The target was a LysR-family transcriptional regulator from Faecalitalea cylindroides, and the binder was an antibody Fv, a paired heavy (H:) and light (L:) variable domain. The structures and the effects on binding described here were all computed, and no experiment has tested them.

Target sequence: MDIDRCRALIYAIDTGSLFAAAGKLNITTSGISKMMSTFEHDIGLKLLYRNRGGVISTKKCLDILPSIRQLVEQNEMCDK

Starting binder, heavy then light chain: VH: EVQLQQSGPELVKPGASVKISCKASGYAVEYAIINWMKQSPEKSLEWIGEIYMRSGKTTDNQKFKAKATLTVDKSSSTAYMQLKSLTSEDSAVYYCARNNLFYWGQGTSVTVSS VL: DIVLTQSPASLAVSLGQRATISCRASESVLLGDYYALQWYQQKPGQPPKVLIYAAEVLFSGVPARFSGSGSGTDFSLNIHPVEEDDIAMYFCQQGKKLPYTFGGGTKLEIK

Co-folded model of the target and the binder:
């Protein structure tokens, strides 16, 4: 599980927007959209529902999201 | 953590204008899309429109296009809605919301008195 | 515009029993692979609070006694067991098409 993709997922969910997440990561909106689709394919889970330029979490994403947040948080603490 | 703080109650005369503020705080507020809703006492909630904090781009409900003007001040992370030519039909509680209408401000009561 | 028709307009339910609220849309609210249909609770003097999104997904921190179901144009909010804290207005909302629209609301009371 790639930490950068986990971070991008958290950004997208917390803002409700792939546009906002792309801005924070300094990449294109299409780039982050493909990154999320590739992430979903690699783990075999649907994580995001997409709407008018935004996103919401699937139920399966909500189930794993606390673990994803903890993984990212611990990685950032290790970098201190 | 997402917070939306709206300006206080307004008591105004018919024909006047009012400007309601919605200050956004929390994560990535510069990318927020602020939605506005009207709730009158006898009616369901109605969506007025949306505005992008970053660009000021709007999409308006055609029903409210002549009544409401949406703006933003990016430096203060504040969205505004101006209601003009007020009548008694405009007396309502107005809400701002963001993130797929998951997070709502506390509401601003507008009362148009004759 | 997508019209959402809620029923009933009000209901009274005994504590511990089941409350069921219906929302019917004038056209499908399917958006890609999910139904863009939300449920909100609103108590007097407060803003709406989201309970359910995507027809069936519980919002964070919402008790499991709330559940959503349905497909196409017909959706239900279930509350079981009903508690005193559940006295409120309930609204459905569609997010498929602009303008976003809301149901007329259902008032829940305890018998």

Residues are numbered sequentially along each chain, not by an antibody scheme. In the starting model, the binder sat across a target surface made of helices, strands and the loops between them. The heavy chain covered the helical side. In CDR-H1, H:Tyr27 lay against target Tyr11, Asp14 and Thr15, while H:Tyr31 filled a patch formed by target Phe19, Ala20, Gly23 and Lys24. H:Arg54 in CDR-H2 also touched Phe19, and H:Glu50 formed a salt bridge with target Arg52. In CDR-H3, H:Asn100 hydrogen-bonded to target Asn51 and to the backbone of Val55, and both it and H:Phe102 rested on Ile56.

The light chain covered the strands. L:Asp33 paired with target Lys46, and L:Tyr34 lay over Tyr49 and Ile56. L:Tyr53, a framework residue beside CDR-L2, contacted Ile56, Ser57 and Leu62 and hydrogen-bonded to the Ser57 backbone. Smaller contacts came from L:Leu31 on Asn51, L:Ala54 on Tyr49, L:Val57 on Lys59 and L:Leu98 on Arg52. This design was the first reference.

The H:Y27F variant's predicted affinity for the target increased, and it became the new reference. The mutation removed a hydroxyl from CDR-H1 but kept the aromatic ring. H:Phe27 still contacted target Tyr11, Asp14 and Thr15, and it added Lys24. The old hydroxyl had no modeled hydrogen bond to the target, so losing it probably cost little at this largely ring-mediated contact.

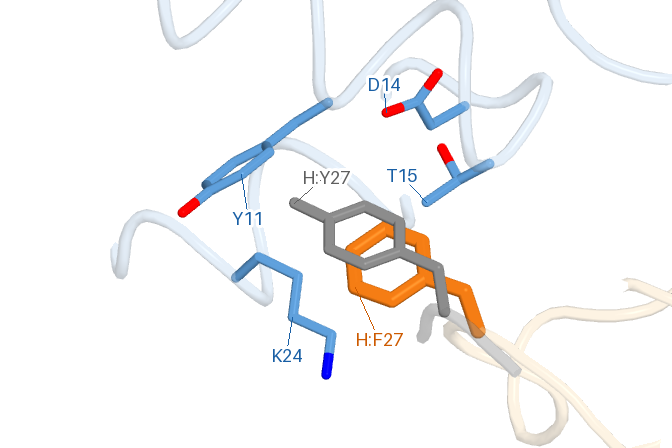
Close-up of H:Y27F with target Tyr11, Asp14, Thr15 and Lys24, showing the old side chain in gray, the new one in orange and the target residues in blue. The close-ups each come from a single predicted structure, whose polar contacts are dashed; the discussion ignores those that don't recur across predictions.

Variant L:L98F, in CDR-L3, had a lower predicted affinity than the reference, which stayed in place. L:Leu98 had rested on target Arg52, whereas the phenylalanine only grazed it. The bulkier ring was probably a poorer fit in this spot.

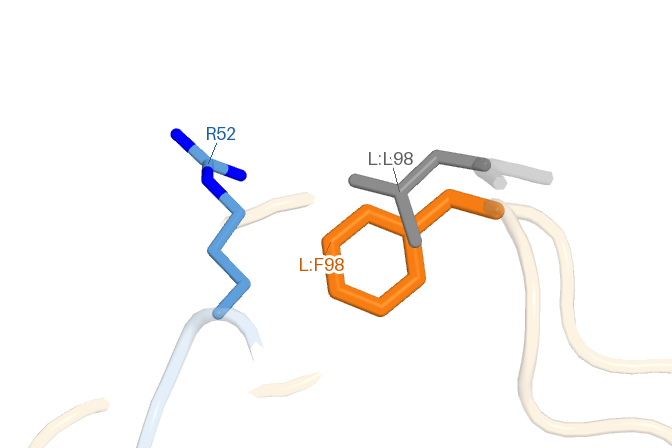
Close-up of L:L98F with target Arg52.

In comparison to the reference, the binder carrying L:L98P showed essentially no change in predicted affinity, and the reference was kept. Proline is smaller than leucine but also nonpolar, and it maintained the contact with target Arg52. That preserved contact may be why the substitution was tolerated.

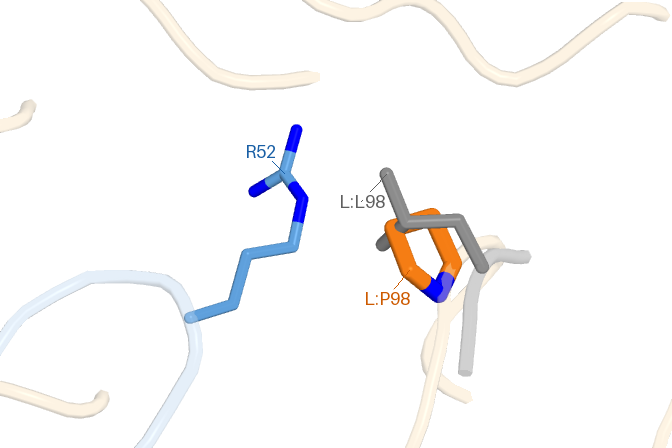
Close-up of L:L98P with target Arg52.

L:A54R, in CDR-L2, was probably much looser than the reference, which did not change. L:Ala54 had made a small contact with target Tyr49. The arginine variant gave no reliable modeled placement, so its new contacts cannot be read. A long, charged side chain replacing a methyl group was plausibly too large for the space.

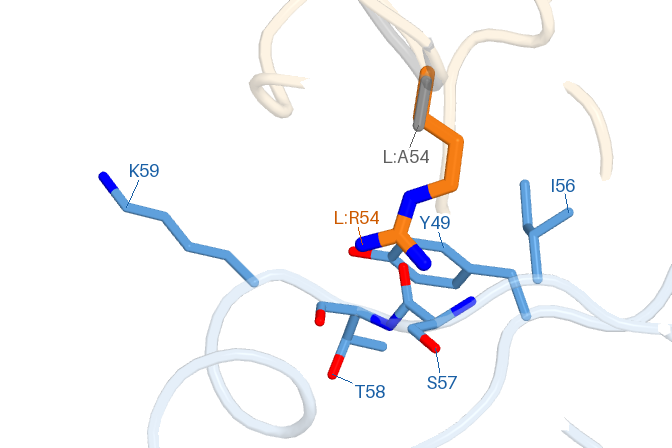
Close-up of L:A54R, laid onto the earlier design's pose, with target Tyr49, Ile56, Ser57, Thr58 and Lys59.

The L:V57N variant's predicted affinity for the target decreased, so the reference stood. L:Val57, also in CDR-L2, had rested on target Lys59. Asparagine kept that contact and added a hydrogen bond to the Ser57 backbone, and L:Tyr53 regained a contact with Leu62. Against this, L:Ala54 lost its contact with Tyr49. The gain in hydrogen bonding evidently did not make up for replacing a nonpolar side chain with a polar one.

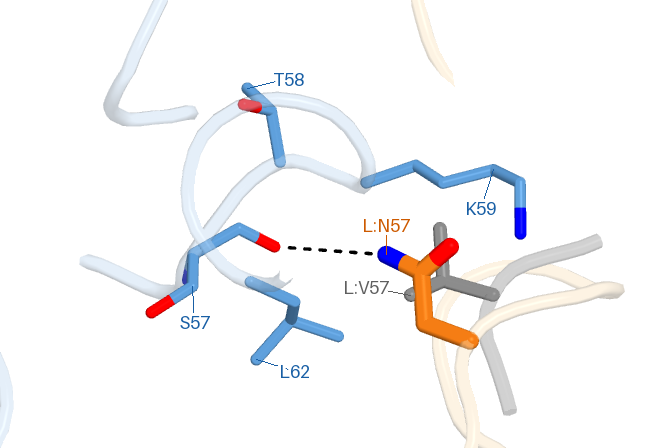
Close-up of L:V57N with target Ser57, Thr58, Lys59 and Leu62.

Variant L:Y53L had a much lower predicted affinity than the reference and was not carried forward. L:Tyr53 had contacted target Ile56 and Ser57 and hydrogen-bonded to the Ser57 backbone; leucine kept only Ile56. On the heavy chain, H:Arg98 gained a hydrogen bond to the Thr15 backbone, but H:Phe27 lost Thr15 and Lys24, and H:Thr59 lost a hydrogen bond to Arg52. Leucine has neither an aromatic ring nor a polar group, which probably explains the lost contacts at Ser57.

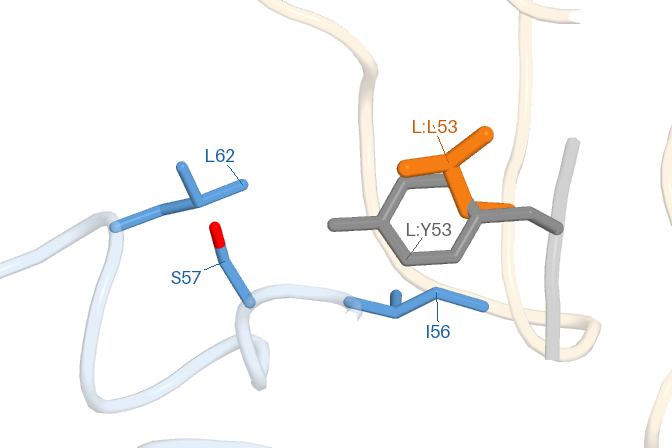
Close-up of L:Y53L with target Ile56, Ser57 and Leu62.

In comparison to the reference, the binder carrying H:N99D showed a loss of predicted affinity, and the reference remained. In CDR-H3, H:Asn99 had hydrogen-bonded to the backbone of target Gly53. Aspartate lost that bond and only skimmed Thr15 and Gly53, while the neighboring H:Asn100 lost its contact with Ile56. Swapping a neutral amide for a negative charge probably disfavored the original interaction.

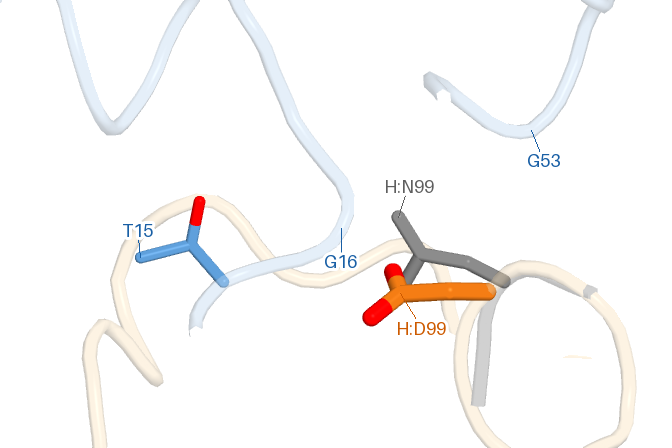
Close-up of H:N99D with target Thr15, Gly16 and Gly53.

H:I33L, in CDR-H1, was probably indistinguishable from the reference, which was retained. H:Ile33 had only brushed target Gly53, and leucine did little more, grazing Arg52 and Gly53. The two side chains are similar in size and both nonpolar, so a neutral result is unsurprising.

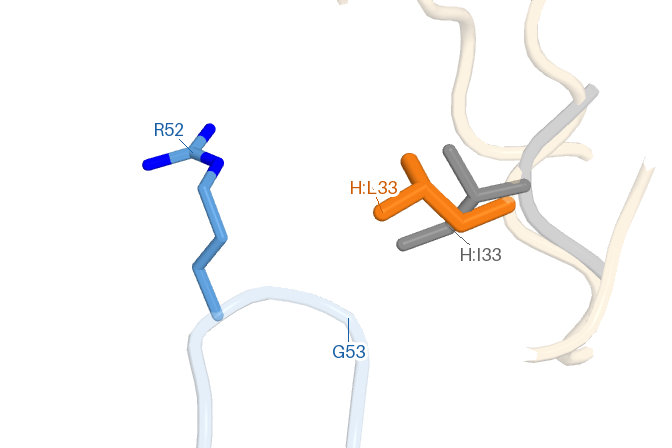
Close-up of H:I33L with target Arg52 and Gly53.

The L:Y53N variant's predicted affinity for the target decreased sharply, leaving the reference unchanged. As with leucine here, the asparagine still touched target Ile56 but lost both the contact with Ser57 and the hydrogen bond to its backbone. L:Val57 also lost its contact with Lys59. Having a polar group was apparently not enough to replace the larger aromatic side chain.

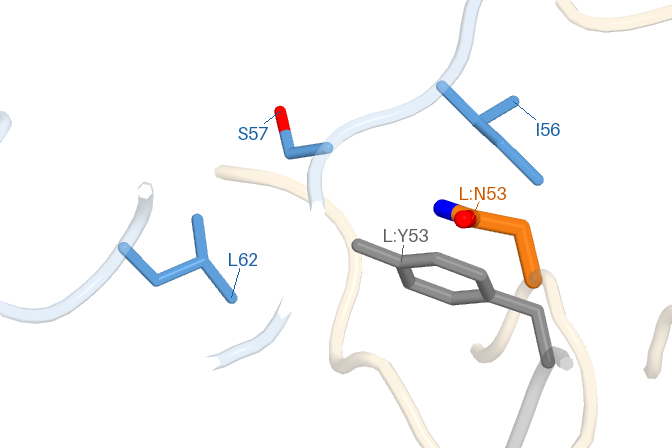
Close-up of L:Y53N with target Ile56, Ser57 and Leu62.

Variant L:Y34E, in CDR-L1, had a much lower predicted affinity than the reference, which was kept. L:Tyr34 had lain against target Tyr49 and Ile56 and hydrogen-bonded to Asn51. The glutamate variant could not be placed with confidence, so no replacement contacts can be described. Exchanging an aromatic ring for a negative charge was probably a poor match for Tyr49 and Ile56.

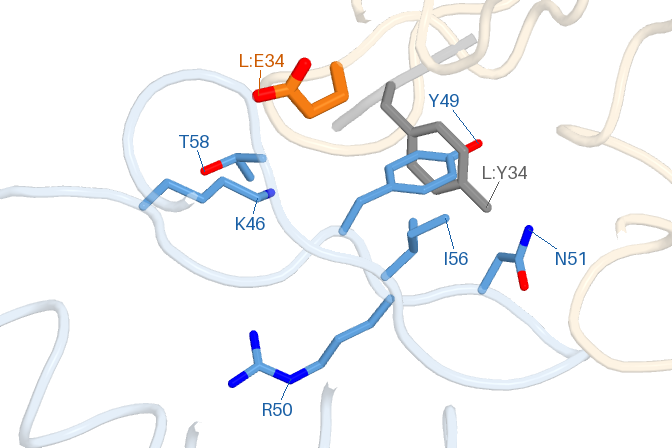
Close-up of L:Y34E with target Lys46, Tyr49, Arg50, Asn51, Ile56 and Thr58.

In comparison to the reference, the binder carrying L:V57Q showed a loss of predicted affinity and was set aside. Glutamine kept the contact with target Lys59 and added a hydrogen bond to that residue's backbone, but L:Ala54 again lost Tyr49. This matched the asparagine variant: an added hydrogen bond did not offset the change from a nonpolar to a polar side chain.

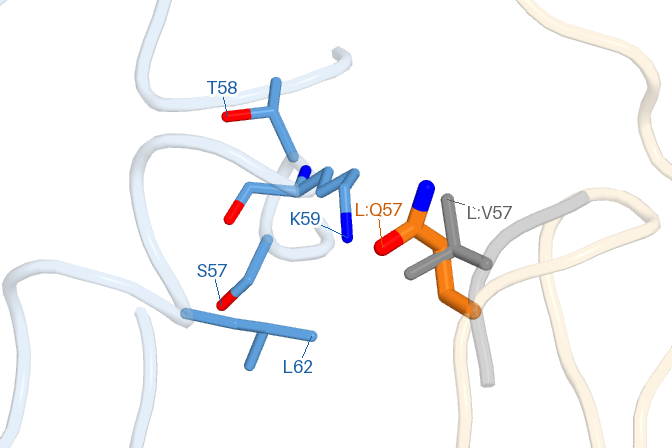
Close-up of L:V57Q with target Ser57, Thr58, Lys59 and Leu62.

L:Y53V was probably looser than the reference, which held its place. Valine merely grazed target Ile56 and lost the contacts with Ser57, including the backbone hydrogen bond. L:Glu56 gained a contact with Lys59, but H:Thr59 lost its hydrogen bond to Arg52 and H:Asn100 its contact with Ile56. The small side chain probably could not span the surface that tyrosine had covered. The contacts do not show why this loss was milder than those with leucine and asparagine.

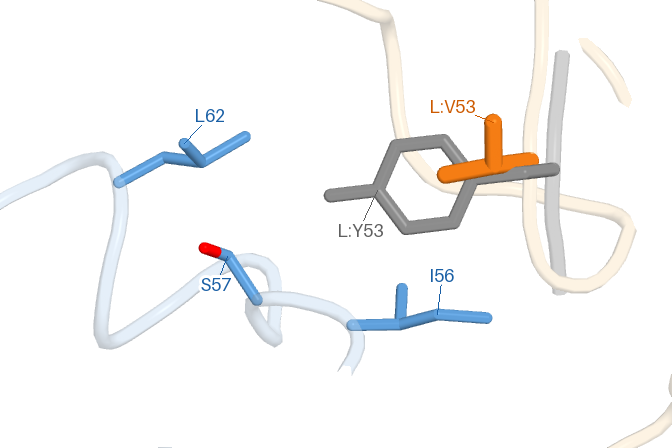
Close-up of L:Y53V with target Ile56, Ser57 and Leu62.

The H:R98Y variant's predicted affinity for the target increased, and it became the new reference, joining H:Y27F. H:Arg98, in CDR-H3, had only skimmed target Thr15. Tyrosine rested on Thr15 and hydrogen-bonded to its backbone. Next to it, H:Asn99 gained hydrogen bonds to the backbones of Ile13 and Asp14, and L:Tyr53 gained one to Ser57, while H:Ala28 lost its contact with Thr15. An aromatic side chain with a hydroxyl probably suited this spot better than a charged one.

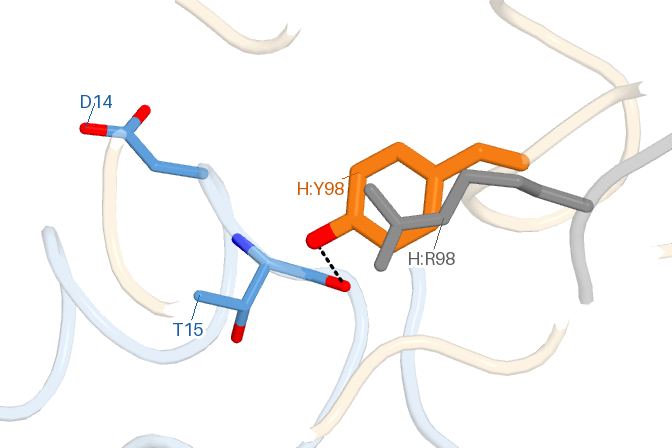
Close-up of H:R98Y with target Asp14 and Thr15.

Variant L:A54S had a much lower predicted affinity than the reference, which was unchanged. L:Ala54 had rested on target Tyr49; serine only grazed Tyr49 and Ile56. The added hydroxyl may have been unwelcome beside the aromatic ring, but the contacts alone do not account for so large a loss from so small a change.

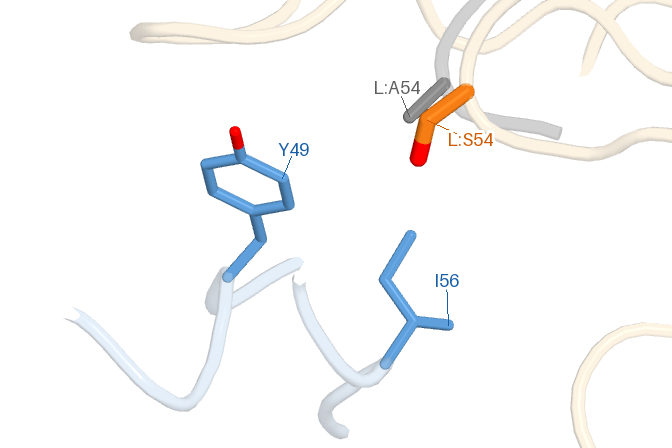
Close-up of L:A54S with target Tyr49 and Ile56.

In comparison to the reference, the binder carrying H:Y52N showed a gain in predicted affinity and became the new reference, adding to H:Y27F and H:R98Y. H:Tyr52, in CDR-H2, had only brushed target Arg52, and the asparagine made no lasting contact with the target at all. The modeled contacts therefore do not explain the gain; they show only that little was given up.

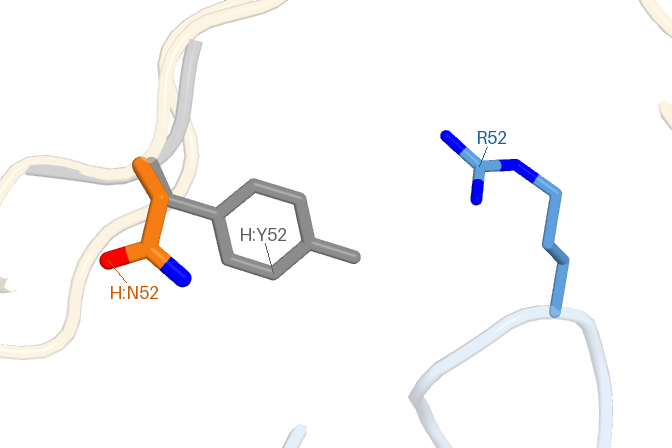
Close-up of H:Y52N with target Arg52.

H:N100Q was probably looser than the reference, which stayed as it was. In CDR-H3, glutamine kept the hydrogen bonds to target Asn51 and to the Val55 backbone, but it exchanged contact with Ile56 for contact with Gly53. H:Asn99 lost its hydrogen bonds to the Ile13 and Asp14 backbones, and L:Tyr53 lost its bond to Ser57. The amide was the same, so the longer side chain probably disturbed the fit.

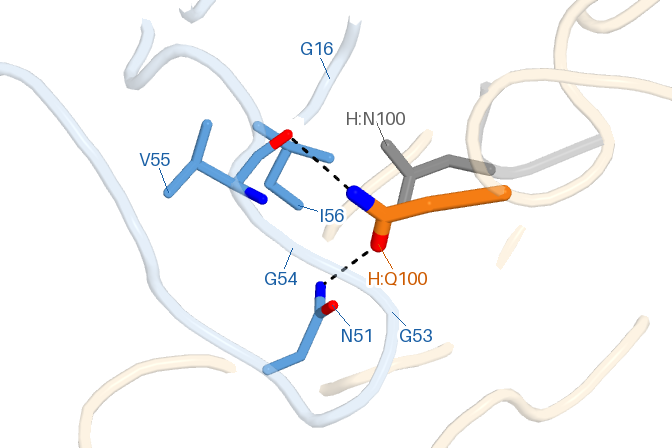
Close-up of H:N100Q with target Gly16, Asn51, Gly53, Gly54, Val55 and Ile56.

The L:L98E variant's predicted affinity for the target decreased sharply, and the reference was kept. Glutamate still rested on target Arg52 and even formed a salt bridge with it. On contacts alone this should have looked favorable, so they do not explain the result.

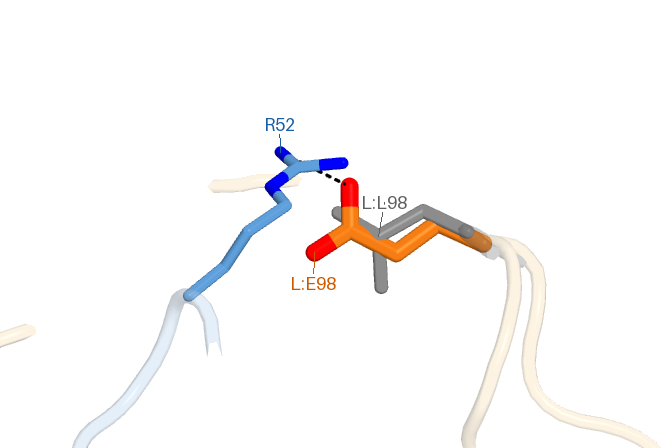
Close-up of L:L98E with target Arg52.

Variant L:Y34R had a much lower predicted affinity than the reference, so it was not adopted. Arginine kept its contact with target Tyr49 and gained a hydrogen bond to the Arg50 backbone, but it lost Ile56 and the hydrogen bond to Asn51. Placing a positive charge near Arg50 and Arg52 may have added to the cost.

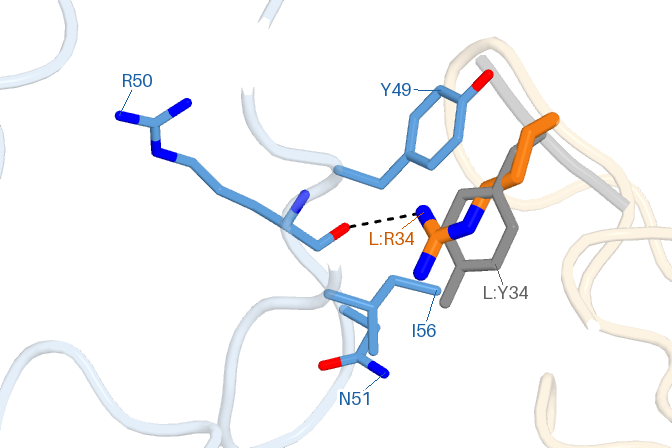
Close-up of L:Y34R with target Tyr49, Arg50, Asn51 and Ile56.

The best design overall was therefore the one carrying H:Y27F, H:R98Y and H:Y52N, with the light chain unchanged. Its predicted affinity was far higher than that of the starting binder.

Final binder, heavy then light chain: VH: EVQLQQSGPELVKPGASVKISCKASGFAVEYAIINWMKQSPEKSLEWIGEINMRSGKTTDNQKFKAKATLTVDKSSSTAYMQLKSLTSEDSAVYYCAYNNLFYWGQGTSVTVSS VL: DIVLTQSPASLAVSLGQRATISCRASESVLLGDYYALQWYQQKPGQPPKVLIYAAEVLFSGVPARFSGSGSGTDFSLNIHPVEEDDIAMYFCQQGKKLPYTFGGGTKLEIK

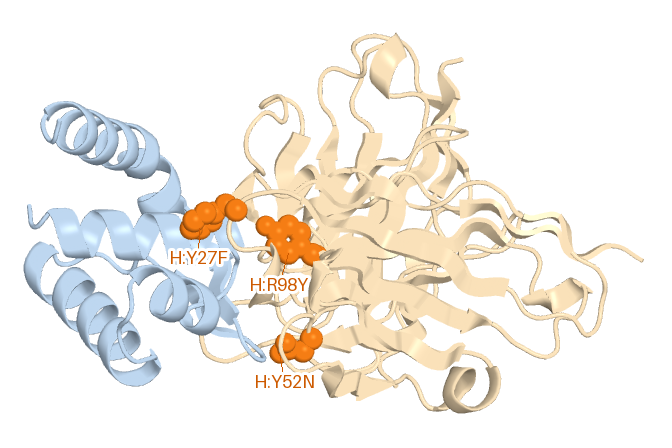
The whole final complex, with the target in pale blue, the binder in pale orange and the side chains that differ from the start as orange spheres.

For this target, the predictions favor a binder that holds the helical side with heavy-chain aromatics and the strands with a well-fitted light chain. Near target Tyr11 and Thr15, position H:27 favored a phenylalanine ring over tyrosine, and H:98 favored tyrosine over arginine. In CDR-H3, asparagine was preferred at both H:99 and H:100: a negative charge at the first and a longer amide at the second were each predicted to weaken the interface. Position H:52 favored asparagine over tyrosine for reasons the contacts do not reveal, and H:33 accepted either isoleucine or leucine.

On the light chain, tyrosine was the best choice tested at L:53, where leucine, asparagine and valine all lost the contacts with Ser57, and at L:34, where both charged replacements fared badly. L:54 favored alanine over serine or arginine, which suggests a tight, nonpolar spot beside Tyr49. L:57 favored valine, and new hydrogen bonds from asparagine or glutamine did not compensate for its loss. L:98 accepted leucine or proline but not phenylalanine or glutamate, even though glutamate paired with Arg52. The main things to avoid were charges at L:34, L:54 and L:98, and the assumption that an extra hydrogen bond or salt bridge must improve predicted affinity. H:Tyr31, H:Glu50 and L:Asp33 also made prominent contacts throughout the design's core interface, but they were never varied, so their importance remains an inference from the models.